Designing a minibinder against sarcosine oxidase subunit gamma

The target is the gamma subunit of sarcosine oxidase from an Alphaproteobacteria bacterium, and the starting design is a 65-residue minibinder.

Target: MTAKGRGSMAELREIDDLSLTILRGGGPEFHAAVSGVLGSGLPETPNTTEMGRALWLGPDEWLVVSDADPAGALEEALEGQHCAIVDVSEARAVLELSGSGVMEVLASGCRLDLDTLRPGSCAQTALARAHVLLEPREDGVWRLYVGRSYAAYARTWLEDAIALQATPSSP

Starting design: DEEFSEEDADRDVVFSAPASEKNRRIAEEIFEEYADDYDVVLRKIKTPGGTYYRVLIRDKDEDDQ

The two are predicted to dock like this:
Amino acid sequence: MTAKGRGSMAELREIDDLSLTILRGGGPEFHAAVSGVLGSGLPETPNTTEMGRALWLGPDEWLVVSDADPAGALEEALEGQHCAIVDVSEARAVLELSGSGVMEVLASGCRLDLDTLRPGSCAQTALARAHVLLEPREDGVWRLYVGRSYAAYARTWLEDAIALQATPSSP
Amino acid sequence: DEEFSEEDADRDVVFSAPASEKNRRIAEEIFEEYADDYDVVLRKIKTPGGTYYRVLIRDKDEDDQ
């Protein structure tokens, strides 16, 4: 089965069935309440994640990624606090790139020093004409969070970039 | 002391990355690209773990700027 060349090709898949929640807030009471619900703290170091379950978006903003919808528990724990909890599960698409060649695919569409990112990091930038949140994960996997209205564009662009890589001008 | 900034509450993030010489130049380029059409800021964020760059935009309702 070598006729198909597995070489340096990246692969793309869409991840369904994740709950995605935007949290905005701050202060010790906020962080303690969120930790009680999520079982782990929110990352406070810029451009970092907590095991890929919470991604830092700004000094007072995080994306929470989970299998189960945490919104009800968060709303109860944060009642009365100055905060925002927004379910964005249907407003975002989650794409994953894997395999050899992922870095070249990303570099062809992002102006970003990708070498500054490692598992536990995240960054926000444009991929071609779509704004994305980029998250390197373990084993060379990169996750991309993109607005749902740009998901088809981003997927097509990534598929084309992968195909172009598989037929480079080199040998 | 408070990292939560009301001044940036109405801005969208278009670039957020750990500092490097390359990311500094990229952030400056992105700033210049948005500056014609948006009110844009480039923030250099310092933390105990290092420096990060952010570029944020909002509408320029004051077209004479």

All structures and outcomes here are computed by a model rather than measured.

The binder's first strand runs along the target's Q124 and T125. On that strand, F15 rests against target L112 and T125, S16 hydrogen-bonds to target N47 and Q124, and P18 meets target N47, T116 and L117. The binder's second helix faces the target loop spanning R111 to D113, while its other two strands reach target P46 and W56. Each round mutates the running best and is compared with it.

Round 1. With E to D at position 2, I to L at position 26 and K to E at position 44 applied, predicted binding is enhanced. Binder positions 2, in a loop, and 44, on the second strand, have no lasting contact with the target before or after. On the second helix, I26 touches target R111 and L112, whereas L26 touches only R111. These contacts do not explain the gain, and no one mutation can take the credit. All three are carried forward in the new running best.

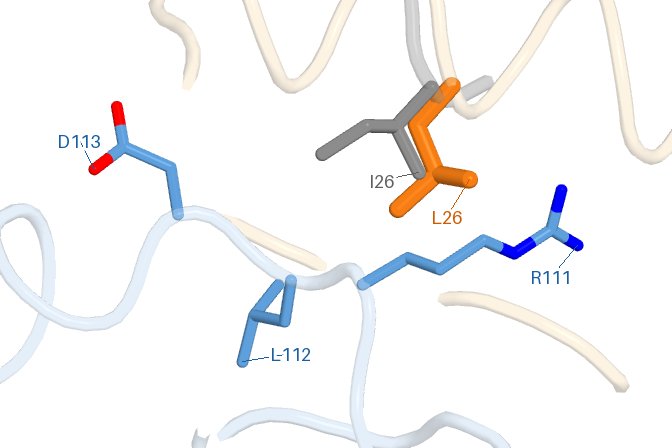
I to L at position 26 beside target R111, L112 and D113, with the old side chain gray, the new one orange and target residues blue. Each close-up shows one of several predicted models, with close polar atoms joined by dashes; the description keeps to bonds found in a majority of the models.

Round 2. Per the model, E to K at position 33 with Y to L at position 52 probably impairs recognition severely. The variant cannot be placed on the target with confidence. In the running best, E33 on the second helix forms a salt bridge with target R111, and Y52 on the third strand covers target T45, P46 and N47. Lysine could repel the arginine, and leucine lacks tyrosine's broad ring, so either may be responsible. Neither is kept.

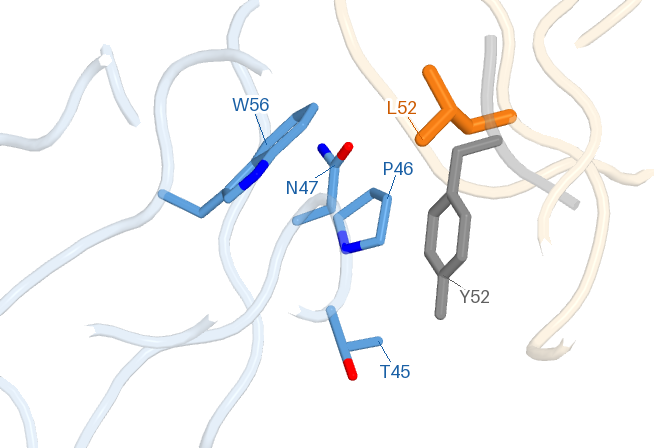
Y to L at position 52, with target T45, P46, N47 and W56.

Round 3. Given V to I at position 13, F to P at position 15 and S to Q at position 20, the binder is predicted to bind far less readily. No reliable pose emerges. Beforehand, binder V13 contacts target Q124 and H131, F15 lies against target L112 and T125, and the loop residue S20 hydrogen-bonds to target D113. Proline is a natural suspect, since it removes both the aromatic ring and a backbone NH from the first strand, but its effect is not isolated. The set is dropped.

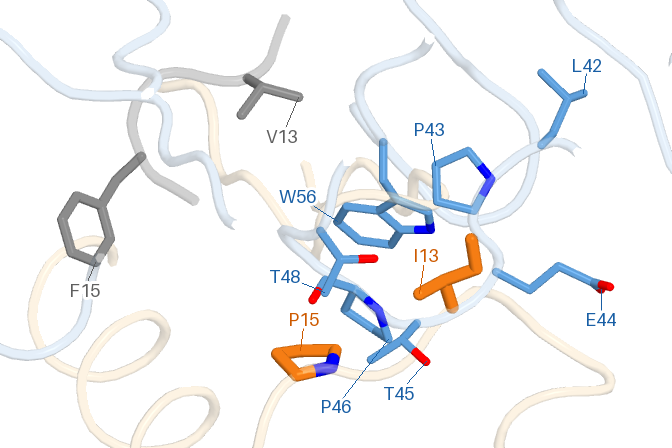
F to P at position 15 and V to I at position 13, laid onto the earlier design's pose, with target L42 through P46, T48 and W56.

Round 4. According to the prediction, the variant with T to D at position 47 binds about as well as the running best. This second-strand residue leans on target P46 as either threonine or aspartate. The contact apparently tolerates a small charged side chain, but there is no evident benefit, and threonine stays.

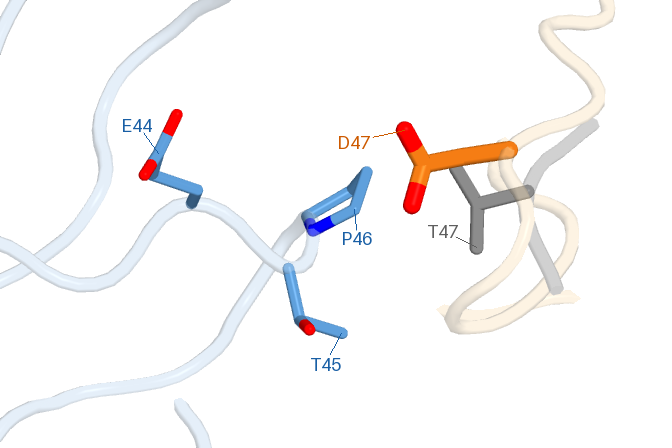
T to D at position 47, with target E44, T45 and P46.

Round 5. With A to R at position 17 applied, predicted binding is sharply reduced. The alanine, on the first strand, only grazes target N47, L112 and A123. Arginine presses against target L112 and L117, and the pose shifts. New contacts appear, including a salt bridge from binder K22 to target D113, but binder F15, S16 and P18 lose their packing against target T125, Q124 and T116, respectively. A long, charged side chain probably does not fit this tight, largely nonpolar spot. A17 is retained.

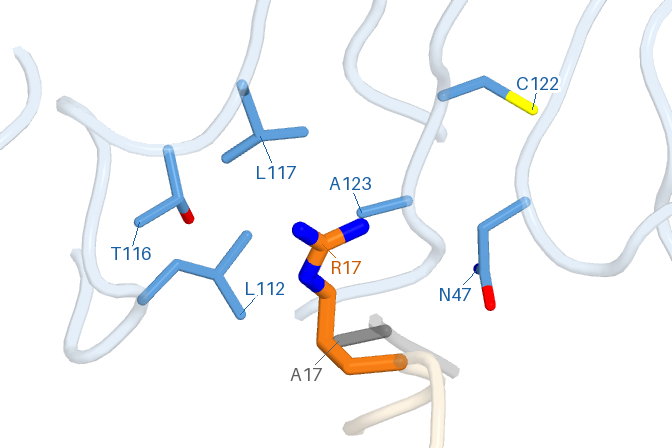
A to R at position 17, with target N47, L112, T116, L117, C122 and A123.

Round 6. Per the model, L to Y at position 26 with R to Q at position 54 probably impairs recognition. Tyrosine reaches target L112 as well as R111, but the salt bridge between binder E33 and target R111 disappears. On the third strand, glutamine keeps the arginine's contact with target W56 and gives up its hydrogen bond to the backbone of target L57. The bulky ring may disturb the helix's fit, or the polar amide may suit the tryptophan poorly. This round cannot separate the two, and both are discarded.

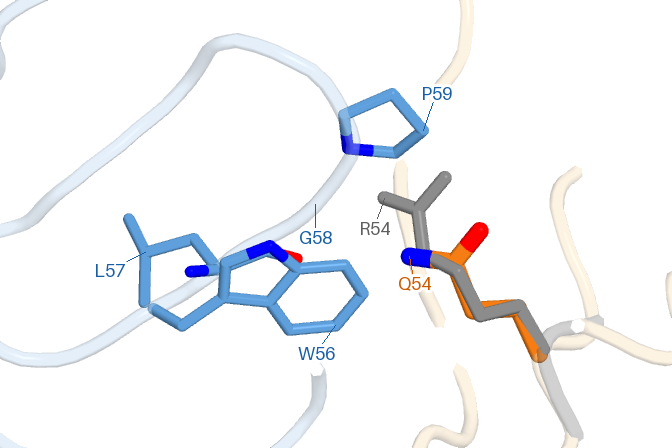
R to Q at position 54, with target W56, L57, G58 and P59.

Round 7. Carrying F to R at position 15 and K to D at position 22, the binder is expected to bind much less readily. The model finds no convincing placement for it. Arginine puts a charge where the phenyl ring meets target L112 and T125. On the second helix, K22 lies against target D113, so aspartate would bring like charges together. Both are plausible causes, and the running best stands.

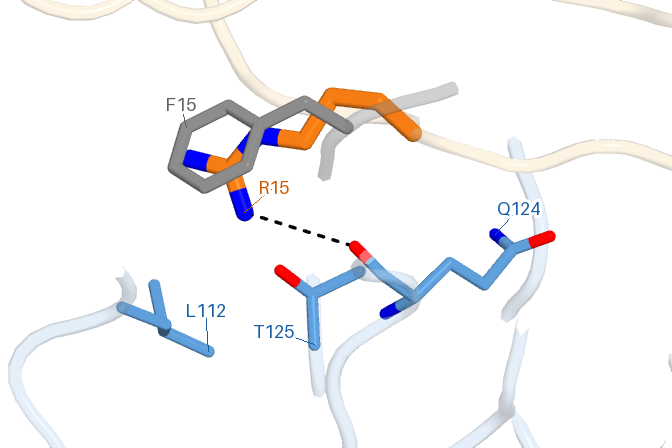
F to R at position 15, with target L112, Q124 and T125.

Round 8. According to the prediction, the variant with R to E at position 25 and F to K at position 31 binds better than the running best. Both positions are on the second helix, and neither holds a contact with the target in either form. Elsewhere, binder I45 on the second strand comes to rest against target P46 and W56. Any benefit therefore seems indirect, perhaps through a small adjustment in how the binder sits. The pair is carried forward.

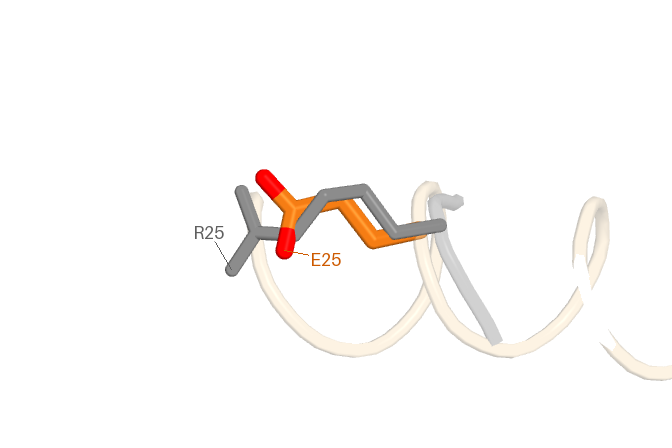
R to E at position 25, with no target residue near enough to be drawn.

Round 9. With F to L at position 15, A to L at position 19 and L to F at position 26 applied, predicted binding falls steeply. L15 still reaches target T125 but loses L112. Loop position 19 only brushes target T116 either way, while F26 adds target L112 to its contact with R111. Binder F4 also moves from target R24, G25 and H82 toward P59. Losing the ring at 15 may cost more than a ring at 26 can repay, although the effects are entangled. None is kept.

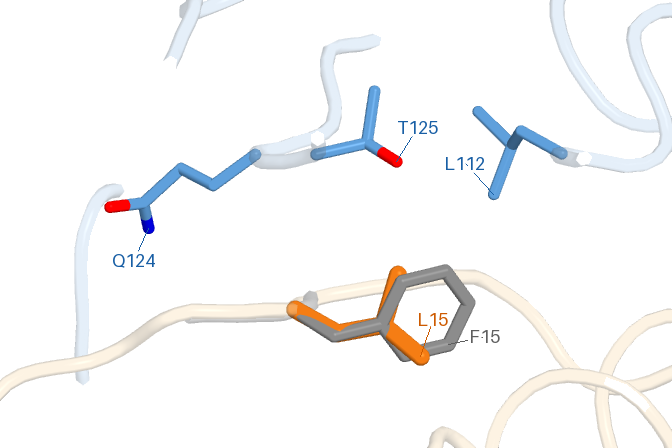
F to L at position 15, with target L112, Q124 and T125.

Round 10. Per the model, F to W at position 4 with E to D at position 33 probably leaves recognition intact. F4, in the binder's opening loop, lies against a target patch that includes R24, D60 and H82, while W4 finds no stable contact. The shorter D33 loses the salt bridge to target R111. Since both losses are tolerated together, neither interaction seems essential. The running best is unchanged.

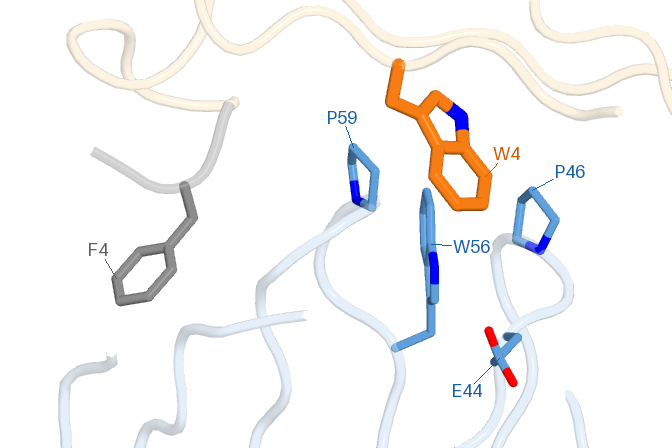
F to W at position 4, the old binder laid onto the new pose, with target E44, P46, W56 and P59.

Round 11. Given R to I at position 54, the binder is predicted to bind more readily. Isoleucine keeps the contact with target W56 and loses the hydrogen bond to the backbone of target L57. Binder F4 leaves target R24, G25 and H82 to settle on P46, W56 and P59. A compact hydrophobic residue suits a strand and probably complements the tryptophan, perhaps making room for F4 too. Glutamine lacks the same hydrogen bond in round 6, so that loss alone is unlikely to explain the decline there. I54 joins the running best.

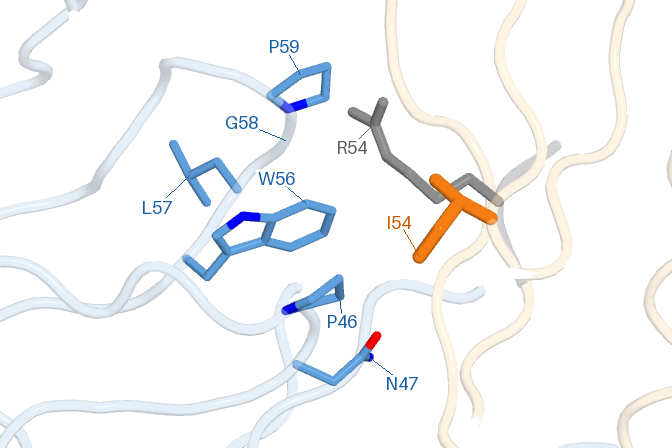
R to I at position 54, with target P46, N47 and W56 through P59.

Round 12. According to the prediction, the variant with S to L at position 20 and T to I at position 47 binds far worse than the running best. Leucine cannot replace the serine's hydrogen bond to target D113 and makes no lasting contact. I47 lies more fully against target T45, but binder S16 loses a hydrogen bond to target Q124, P18 leaves target N47, and D12 approaches the like-charged target E61. The missing hydroxyl is a reasonable suspect, though isoleucine may contribute. Both mutations are dropped.

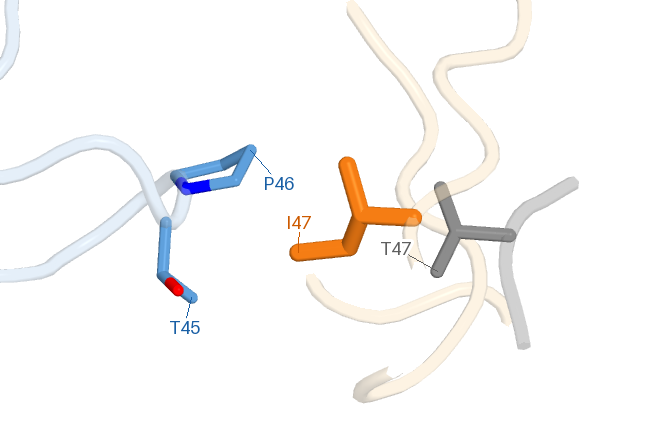
T to I at position 47, the old binder laid onto the new pose, with target T45 and P46.

Round 13. With N to L at position 23 applied, predicted binding is greatly reduced. From the second helix, the asparagine sits against target D113 and hydrogen-bonds to both its backbone and target T116. Leucine is similar in size but offers no such bonds, and merely skims target L112. Binder P18 and F4 also lose contacts. This single mutation suggests that the amide helps anchor the helix, and N23 stays.

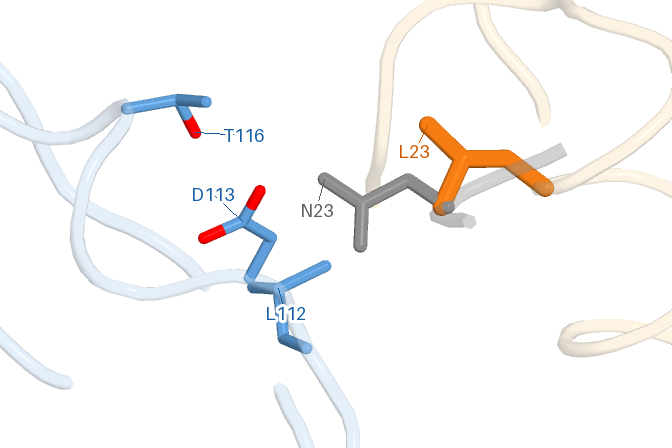
N to L at position 23, with target L112, D113 and T116.

Round 14. Per the model, F to W at position 15 probably leaves recognition about the same. Tryptophan preserves the packing against target L112 and T125 and adds a hydrogen bond to the backbone of target R111, without a clear payoff. Proline, arginine and leucine here each belong to a variant with much poorer predicted binding, so an aromatic ring may be what matters, though those variants carry other mutations too. Phenylalanine remains.

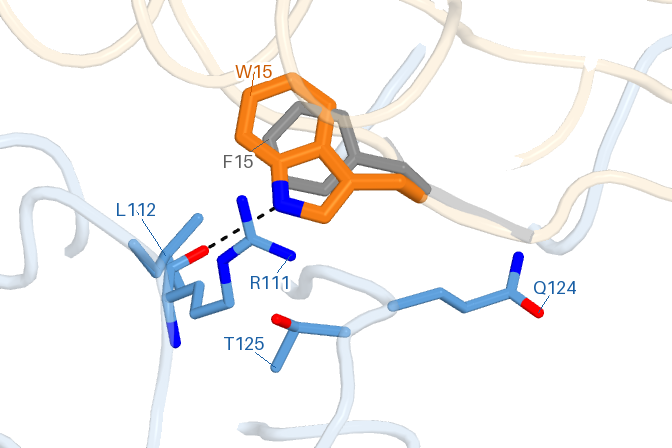
F to W at position 15, with target R111, L112, Q124 and T125.

Round 15. Carrying S to Y at position 16, N to R at position 23 and L to D at position 26, the binder is expected to bind far less readily. Its position on the target becomes uncertain. S16 ties the first strand to target N47 and Q124 through backbone and side chain, in a space that tyrosine probably overfills. Arginine is unlikely to reproduce the short-range bonds of binder N23, and aspartate replaces a nonpolar contact with target R111. Blame cannot be divided, and all three are discarded.

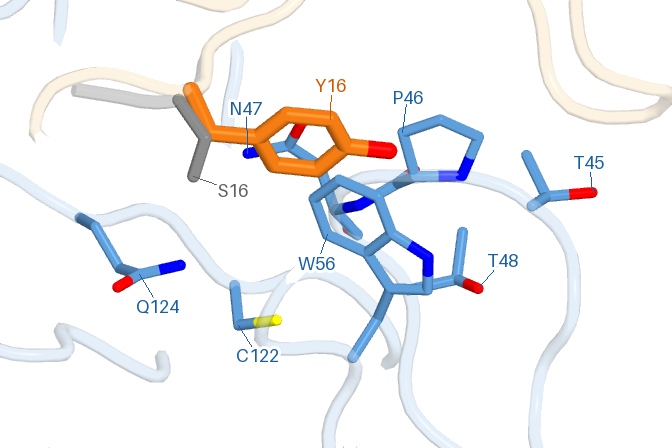
S to Y at position 16, laid onto the earlier design's pose, with target T45 through T48, W56, C122 and Q124.

Round 16. According to the prediction, the variant with V to T at position 14 binds much as the running best does. The two similarly shaped residues sit on the first strand and only brush target Q124, T125 and H131. Binder A17 gains a backbone hydrogen bond to target N47, while binder E33 loses its salt bridge to target R111. Such light contact probably explains the tolerance, and valine stays.

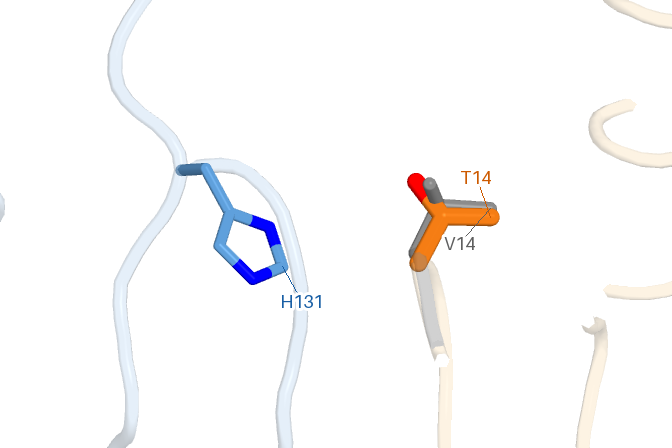
V to T at position 14, with target H131.

The best design overall comes from round 11 and combines the mutations of rounds 1, 8 and 11. Its interface is modelled with confidence, and its predicted binding is far better than that of the starting design.

Final design: DDEFSEEDADRDVVFSAPASEKNRELAEEIKEEYADDYDVVLREIKTPGGTYYIVLIRDKDEDDQ

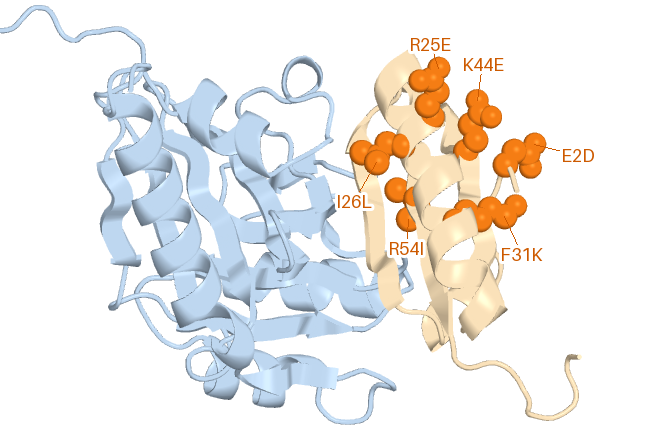
The whole final complex, with the target pale blue, the binder pale orange and side chains that differ from the start as orange spheres.

The predictions favor a binder whose first strand fits closely against the target, with an aromatic residue at 15 over target L112 and T125, serine at 16 bonding to target N47 and Q124, a small residue at 17, and P18 against target T116 and L117. Near target D113 and T116, they favor short hydrogen-bonding side chains, most clearly binder N23 and probably S20. Against target W56, isoleucine at binder position 54 is preferred to arginine. Binder Y52 over target P46 and L26 beside target R111 also belong to the favored design, although neither is tested alone. The salt bridge from binder E33 and the exact placement of F4 appear dispensable, and binder positions 14 and 47 accept small polar replacements.

The predictions argue against a long, charged residue at binder position 17 and a nonpolar replacement at 23. More tentatively, they discourage giving up the ring at 15 or 52, adding bulk at 16, 20 or 26, and setting like charges against target D113 or R111.